Interviewer: The target is a nuclear transport factor 2 family protein from Pseudomonadota, or possibly one domain of it.

Target sequence: MCKNFVRDWLGTYSTGDLDGCMASYADDAVFEDPIFGERVEGKDAIRKAFSGFFFSGVTKLRFLDWDGGPDGGAVQWEWTAKWGPDRTFLGFDASNKTFTVRGTTVLKLRAGKIVHQTDYWDARNALSQIGAI

Starting minibinder sequence: MEFDRLRRAGVKNMPSMSIEELEDAIAEVERYLDAHEGDHGSDAPPEAKRELGIMMNKLASARFALRVRKEEEA

This is the structural model for those sequences.
Amino acid sequence: MCKNFVRDWLGTYSTGDLDGCMASYADDAVFEDPIFGERVEGKDAIRKAFSGFFFSGVTKLRFLDWDGGPDGGAVQWEWTAKWGPDRTFLGFDASNKTFTVRGTTVLKLRAGKIVHQTDYWDARNALSQIGAI
Amino acid sequence: MEFDRLRRAGVKNMPSMSIEELEDAIAEVERYLDAHEGDHGSDAPPEAKRELGIMMNKLASARFALRVRKEEEA
Repeated sequence: MCKNFVRDWLGTYSTGDLDGCMASYADDAVFEDPIFGERVEGKDAIRKAFSGFFFSGVTKLRFLDWDGGPDGGAVQWEWTAKWGPDRTFLGFDASNKTFTVRGTTVLKLRAGKIVHQTDYWDARNALSQIGAI
Repeated sequence: MEFDRLRRAGVKNMPSMSIEELEDAIAEVERYLDAHEGDHGSDAPPEAKRELGIMMNKLASARFALRVRKEEEA
């Protein structure tokens, strides 16, 4: 079931299970985040990029909905980021702040693996909640 | 030098860095991360993961600041 795969994959972000997360990716997968301005090509490069995200603090992603099928789709989620001391977010001080924002990931899937991932999320609201704007 | 400034810099210091300073700091952090590639596994010691997370957090903000600065100067 494609929805269960997507939910399980998204859940690895909340548990900090980087190895479990990376098992969902094709070797030639591409990750994009236009808000951060990132494009990362290849599973090994994605692992490196994600390690900081998985290890930098407490991130929880709550699954909201999946609209797609075996070839891909969009998953809606809610991101709660609880930043520790001496942390930055988008160039602003985020130390000891928490935000909760809605986001969507567009996935392309091939043979039950992620081949392309693009993340979109509410950066303006995130910055507002930490007092940056 | 640039790496040390990035490690010690709060968000307030990144806006004052030039494009060249940001590029140099990013390159230095990237060299650090490459040298500690073995610490990217889920079985790494907790303190190594924490340090990696701090460095990755600073790197992400510096890359974002650099992109914004380049767009403003374009």

Designer: Every structure and effect on binding here is a computed estimate, presumably reasonable but never measured.

Interviewer: Take A60->K, in the binder's third helix. The starting design has no reliable pose, so alanine's contacts are unknown. Is this positive, negative or null for affinity?

Designer: Positive, most likely. The lysine lies against target F36 and forms a salt bridge with E38. Its hydrocarbon stem suits the ring and its charged tip suits the acid, which may help settle the pose. This variant becomes the parent, the design on which further substitutions are made.

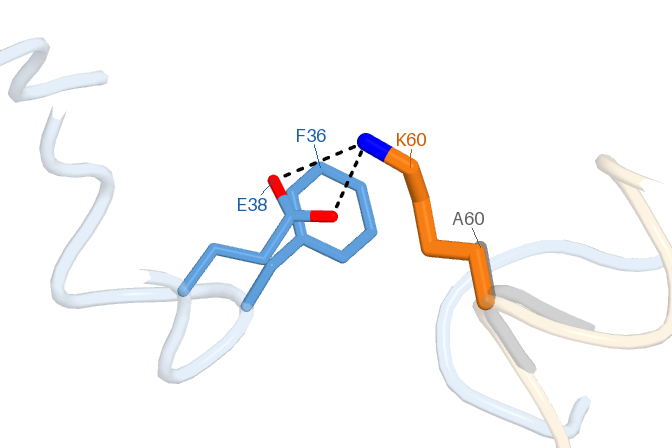
A60->K beside target F36 and E38, with the old side chain gray, the new one orange and target residues blue. The close-ups each come from a single predicted structure, whose polar contacts are dashed; the text counts only contacts that most of the models share.

Interviewer: Binder G41, in a loop, only grazes target F55. Would you expect G41->N to destabilise the complex?

Designer: No, the complex is likely stabilised, and this is the new parent. Asparagine also just grazes F55, so the contacts don't explain the gain.

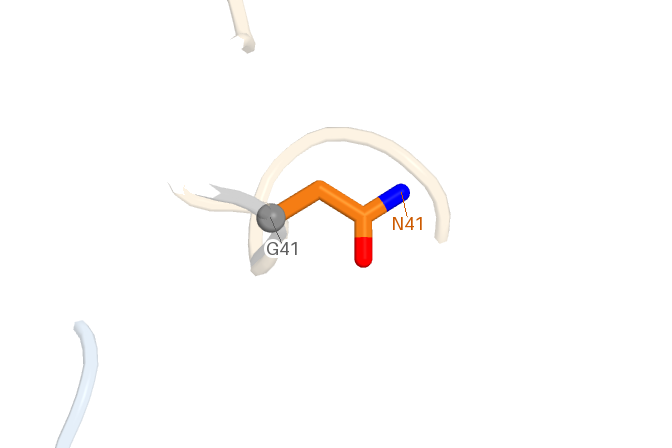
G41->N, with no target residue near enough to be drawn.

Interviewer: Binder H40, in the second helix, rests against target K48 and S51 and hydrogen-bonds to S51. Is the H40->I variant stronger or weaker than the parent?

Designer: Much weaker, by prediction, so the parent stays. Isoleucine contacts target R47 and K48, but its side chain cannot hydrogen-bond. Binder K58 and S61 also lose their bonds to the target backbone at D86 and L90, suggesting that in this parent the substitution shifts the wider interface.

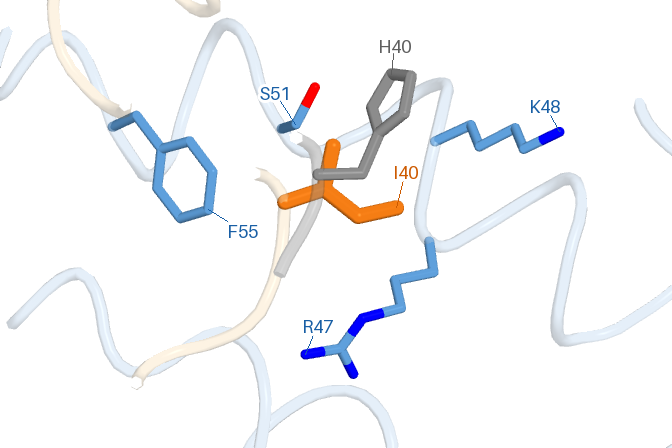
H40->I with target R47, K48, S51 and F55.

Interviewer: Binder K49, in the third helix, leans on target F55. Would you label K49->Y beneficial, detrimental or neutral?

Designer: Strongly detrimental in the model. Tyrosine might seem a natural partner for phenylalanine, but no dependable pose emerges, so there are no contacts to explain the loss. The lysine stays.

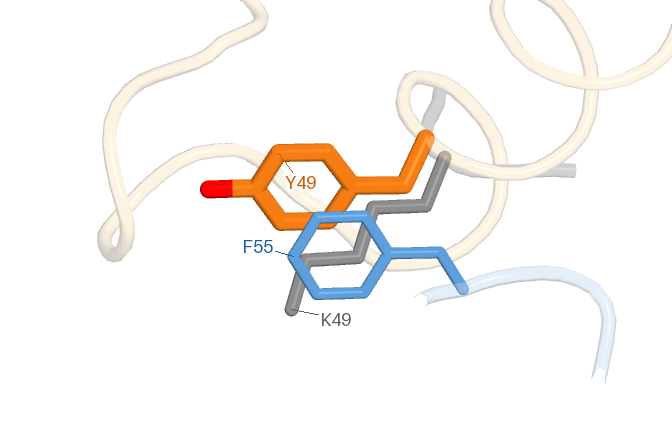
K49->Y near target F55.

Interviewer: Binder L52, in the same helix, also lies against target F55. How do you rate L52->A for affinity?

Designer: Very negative, most likely, and it is dropped. Alanine makes no lasting target contact. Binder M56 and K60 pick up target K48 and A49, while binder N57 loses R87 and its hydrogen bonds to T88. Removing so much hydrophobic bulk may let the helix settle differently.

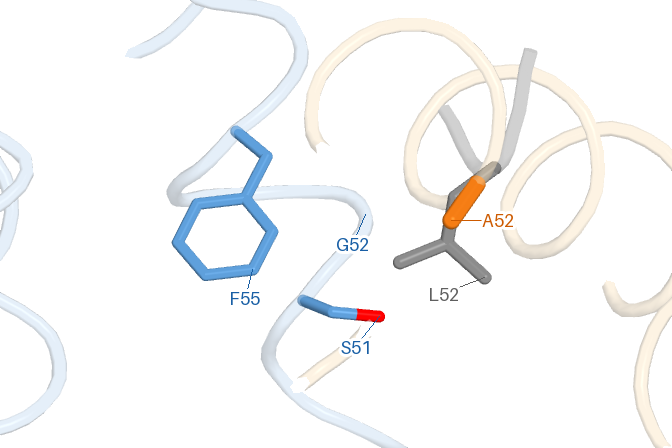
L52->A with target S51, G52 and F55.

Interviewer: Now M1->S, H40->I and E51->R come together. Binder M1, at the chain's start, and E51, in the third helix, have no steady target contact, while H40 contacts target K48 and bonds to S51. Would you expect destabilisation?

Designer: No, the complex is likely stabilised by a large margin, and all three carry into the new parent. I40 now nestles among target L18, R47, K48 and F55, where rings and hydrocarbon stems suit a nonpolar side chain. Binder R7 and R8 gain contact with target D86, and R7 bonds to the P85 backbone, while binder L52 leaves F55.

Neither S1 nor R51 touches the target steadily. Since H40->I alone fares badly, its effect evidently depends on one or both companions, but the credit can't be divided.

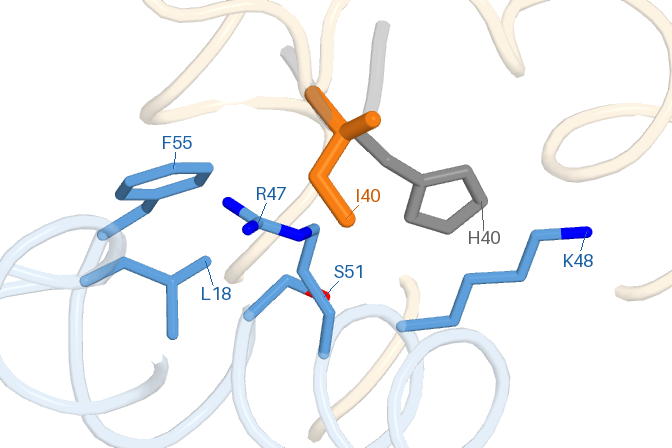
H40->I with target L18, R47, K48, S51 and F55.

Interviewer: Consider R50->Y, I54->V and A65->Q, all in the third helix. Binder R50 brushes target F55 and S56, I54 rests on R87, and A65 skims G91. Stronger or weaker?

Designer: Neither, it is predicted to be about on par, so the parent stands. Y50 meets target S56, V54 keeps R87, and Q65 contacts G91 and bonds to the L90 backbone. Binder I40, however, loses target L18 and F55, so gains and losses may cancel.

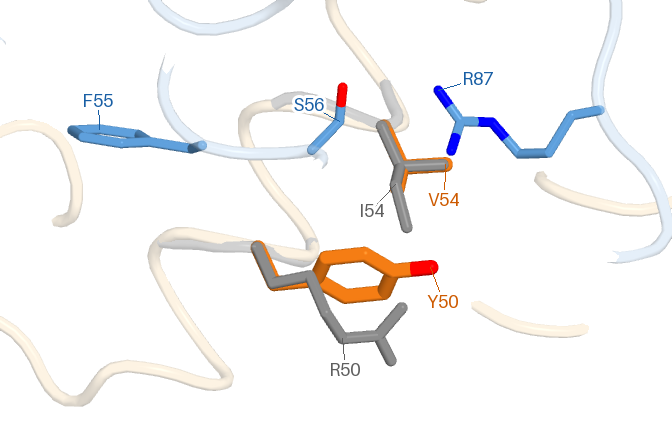
I54->V and R50->Y with target F55, S56 and R87.

Interviewer: Binder G53, in the third helix, lightly touches target S51, G52, F55 and S56. Which label fits G53->R?

Designer: Detrimental, and heavily so in the prediction. Arginine presses on target S51 and S56, while binder I40 loses L18, R47 and K48. Glycine probably lets the two helices approach closely, and a side chain wedges them out of position. It stays glycine.

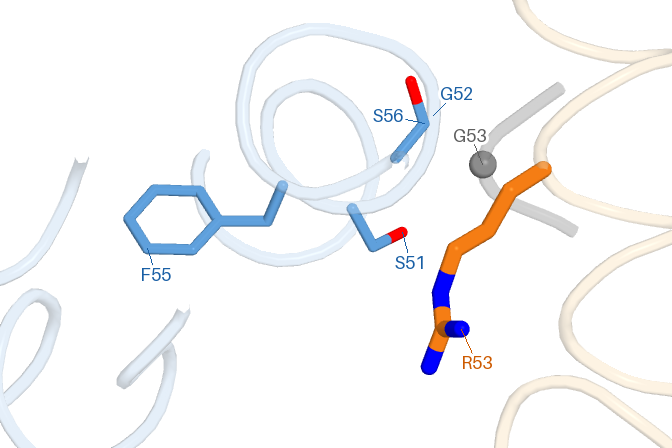
G53->R facing target S51, G52, F55 and S56.

Interviewer: Binder P15, in a loop, sits against target F92. Is P15->L positive, negative or null?

Designer: Null, most likely, and it isn't kept. Leucine retains F92 and adds G91, though binder S61 loses target F89. Either nonpolar side chain seems adequate beside this ring.

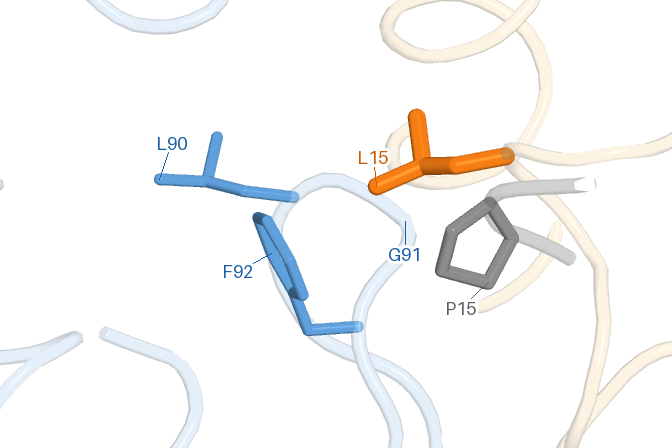
P15->L with target L90, G91 and F92.

Interviewer: Take G53->S, M56->F and N57->R in the third helix. Binder G53 skims the target helix around G52, and M56 rests on A49 and G52. Binder N57 hydrogen-bonds to target S56, R87 and the G52 backbone. Would these destabilise the complex?

Designer: Yes, it is likely destabilised badly, so none is retained. Binder S53 bonds to the backbone of target S51, G52 and S56, and binder F56 meets K48 and S51. R57 reaches target F53, V58 and W83 and bonds to T59, but brings its positive charge near R87. Binder K60 also loses its packing on E38. Crowding and repulsion could outweigh the new bonds, though no single substitution can be blamed.

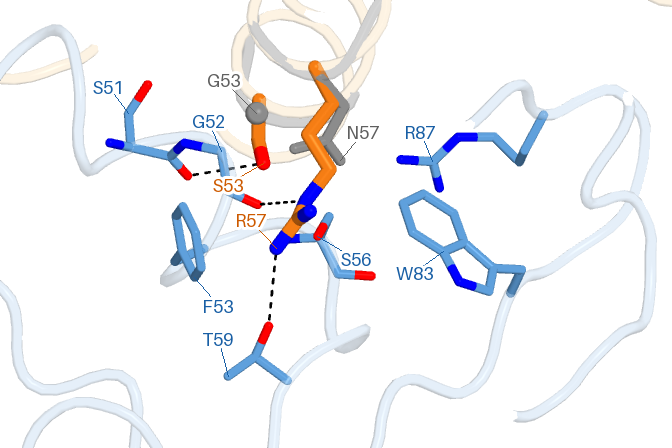
N57->R and G53->S with target S51, G52, F53, S56, T59, W83 and R87.

Interviewer: Binder V11, in a loop, fits against target D86, T88 and D93. Is V11->L stronger or weaker?

Designer: Weaker in the model, so valine remains. Leucine keeps D86 and D93 but trades T88 for R87, and binder S61 loses its bond to the F89 backbone. A longer side chain may fit this spot less snugly.

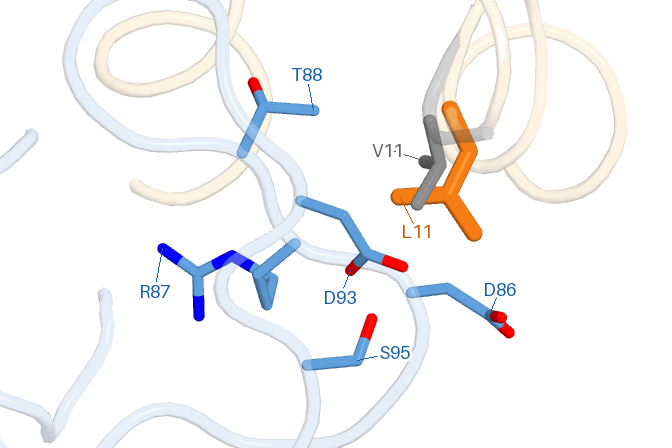
V11->L with target D86, R87, T88, D93 and S95.

Interviewer: In the present parent, binder L52 only brushes target S51. Your label for L52->V?

Designer: Neutral, as computed, and the parent is unchanged. Valine brushes S51 too. It may keep enough bulk where alanine does not, or the position may matter less now that it has left target F55.

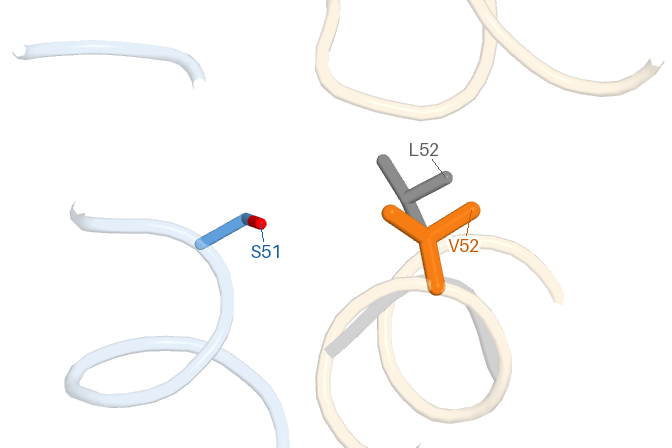
L52->V near target S51.

Interviewer: Binder S61, in the third helix, hydrogen-bonds to target T88 and the backbone of F89, L90 and G91. How do you rate S61->Q?

Designer: Negative, most likely, so serine stays. Glutamine contacts target F36, T88 and F89, but of those bonds only the one to L90 survives. Binder M56 also loses target A49 and G52. A short hydroxyl side chain probably tucks into this turn in a way a long amide cannot.

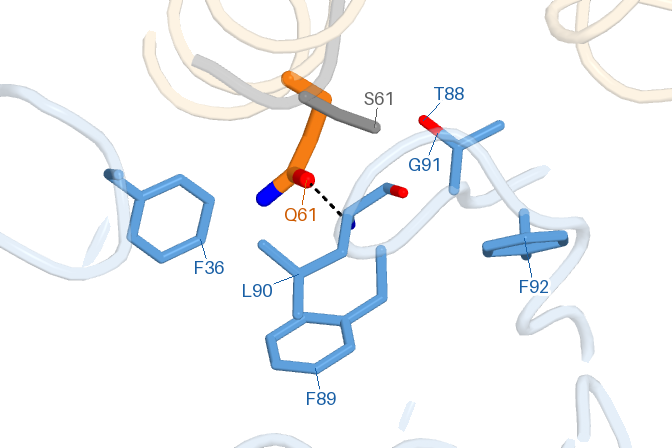
S61->Q with target F36, T88, F89, L90, G91 and F92.

Interviewer: Next are K12->R, K49->S and G53->N. Binder K12, in a loop, forms a salt bridge with target D93, K49 leans on F55, and G53 skims the helix around G52. Do you expect destabilisation?

Designer: Yes, likely severe, and all are discarded. R12 hardly reaches D93, S49 has no lasting contact, and N53 meets target S56. Binder I40 loses L18, R47 and K48, as it does with G53->R. That points toward crowding at binder position 53, but the lost salt bridge and F55 contact could contribute.

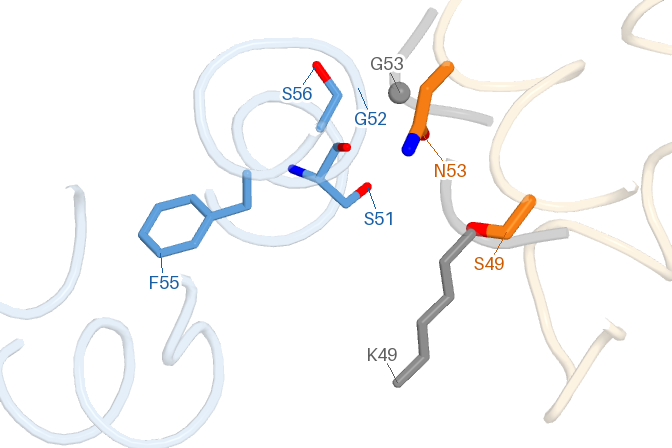
G53->N and K49->S with target S51, G52, F55 and S56.

Interviewer: Binder E37, in the second helix, forms a salt bridge with target K48. Is E37->R stronger or weaker?

Designer: Neither, the prediction puts it level with the parent, which stays. Arginine has no steady target contact, so the bridge seems dispensable, perhaps because water competes well for these charges.

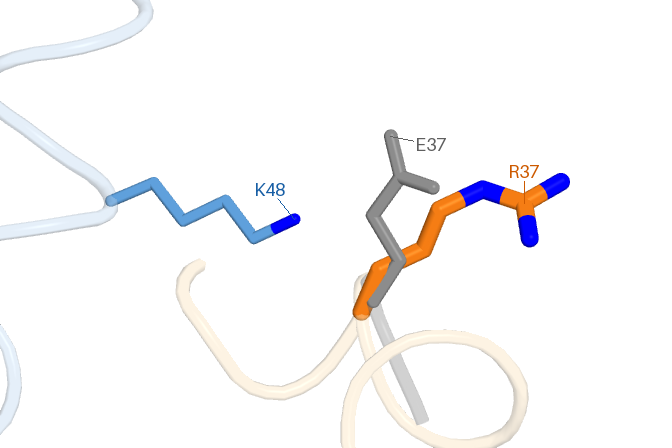
E37->R near target K48.

Interviewer: Consider V11->Y, D39->A and F64->M. Binder V11 contacts target D86, T88 and D93, and D39, in the second helix, grazes F55. Binder F64, in the third, lies against target I35, F36 and L90. Beneficial, detrimental or neutral?

Designer: Markedly detrimental, by prediction, and none carries forward. Y11 bonds to D86 but loses T88, A39 still grazes F55, and M64 loses I35. The salt bridge from binder K12 to target D93 also goes. Extra bulk at 11 and poorer coverage of the hydrophobic patch at 64 are both plausible causes.

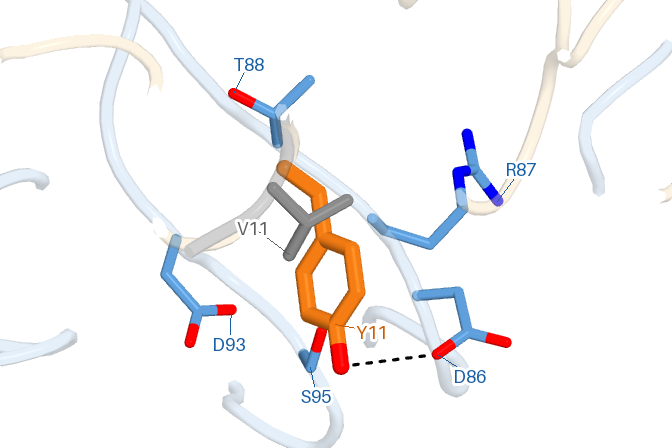
V11->Y with target D86, R87, T88, D93 and S95.

Interviewer: What about G53->F alone, where the binder's glycine skims target S51, G52, F55 and S56? Positive, negative or null?

Designer: Strongly negative, most likely, so glycine remains. The ring contacts target S51, G52 and F55, but binder I40 loses L18 and R47, and binder R7 loses its bond to P85. Charged, polar and aromatic replacements all appear in much poorer variants, which suggests a lack of room.

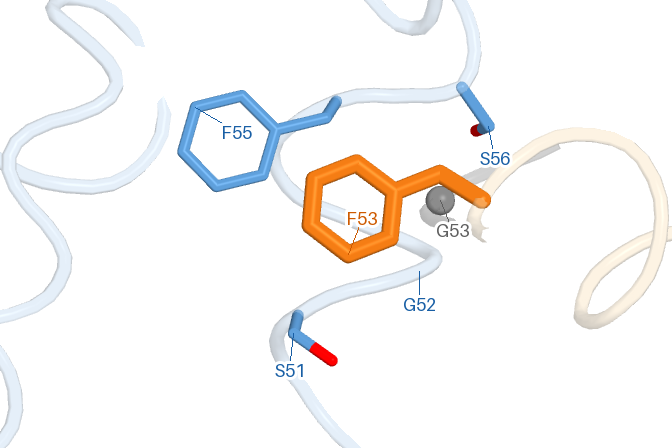
G53->F facing target S51, G52, F55 and S56.

Interviewer: Binder M56, in the third helix, rests on target A49 and G52. Would M56->G destabilise the complex?

Designer: No, stability likely stays about the same, and the parent is kept. Glycine makes no lasting contact, while binder V11 and M14 gain target R87 and T88. The methionine may contribute little, or those shifts may compensate.

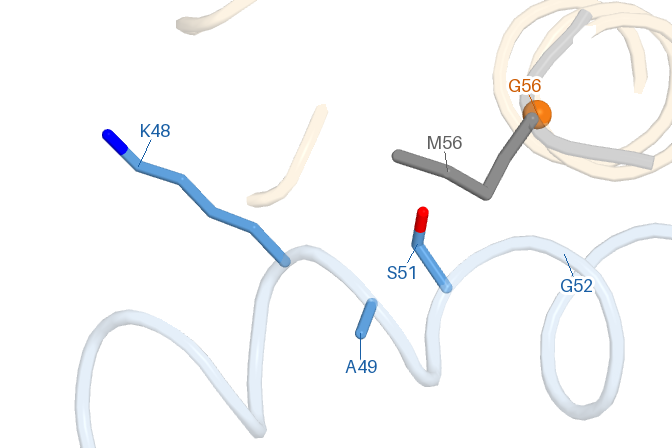
M56->G with target K48, A49, S51 and G52.

Interviewer: Which design comes out best overall?

Designer: The one carrying M1->S, H40->I, G41->N, E51->R and A60->K. It is predicted to bind far better than the start, with a confidently modelled interface.

Final sequence: SEFDRLRRAGVKNMPSMSIEELEDAIAEVERYLDAHEGDINSDAPPEAKRRLGIMMNKLKSARFALRVRKEEEA

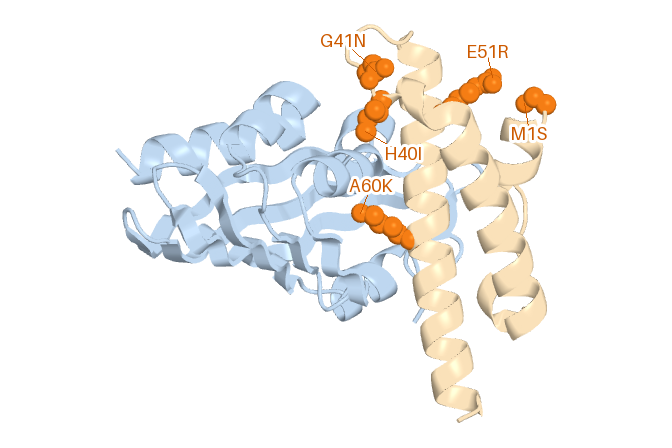
The final complex, with the target pale blue, the binder pale orange and side chains that differ from the start as orange spheres.

Interviewer: What does this target want from a binder?

Designer: The predictions favor a closely fitted third helix. That means glycine at binder position 53, a small hydrogen-bonding serine at 61 for the target's T88 to G91 turn, and lysine at 60 for F36 and E38. The best model also has N57 bonding to target G52, S56 and R87, and F64 covering I35, F36 and L90, although neither is varied alone.

On one flank, the models favor a compact valine at binder position 11, with R7, R8 and K12 meeting the target's acidic D86 and D93. On the other, they favor keeping K49 against target F55, and I40 among L18, R47, K48 and F55, provided it comes with S1 and R51. Binder positions 15, 37 and 56 look more forgiving.

The predictions argue against a side chain at binder position 53, longer ones at 11 or 61, tyrosine at 49 and, in the earlier parent at least, alanine at 52. A new local contact seems worth little if it displaces the rest of the interface.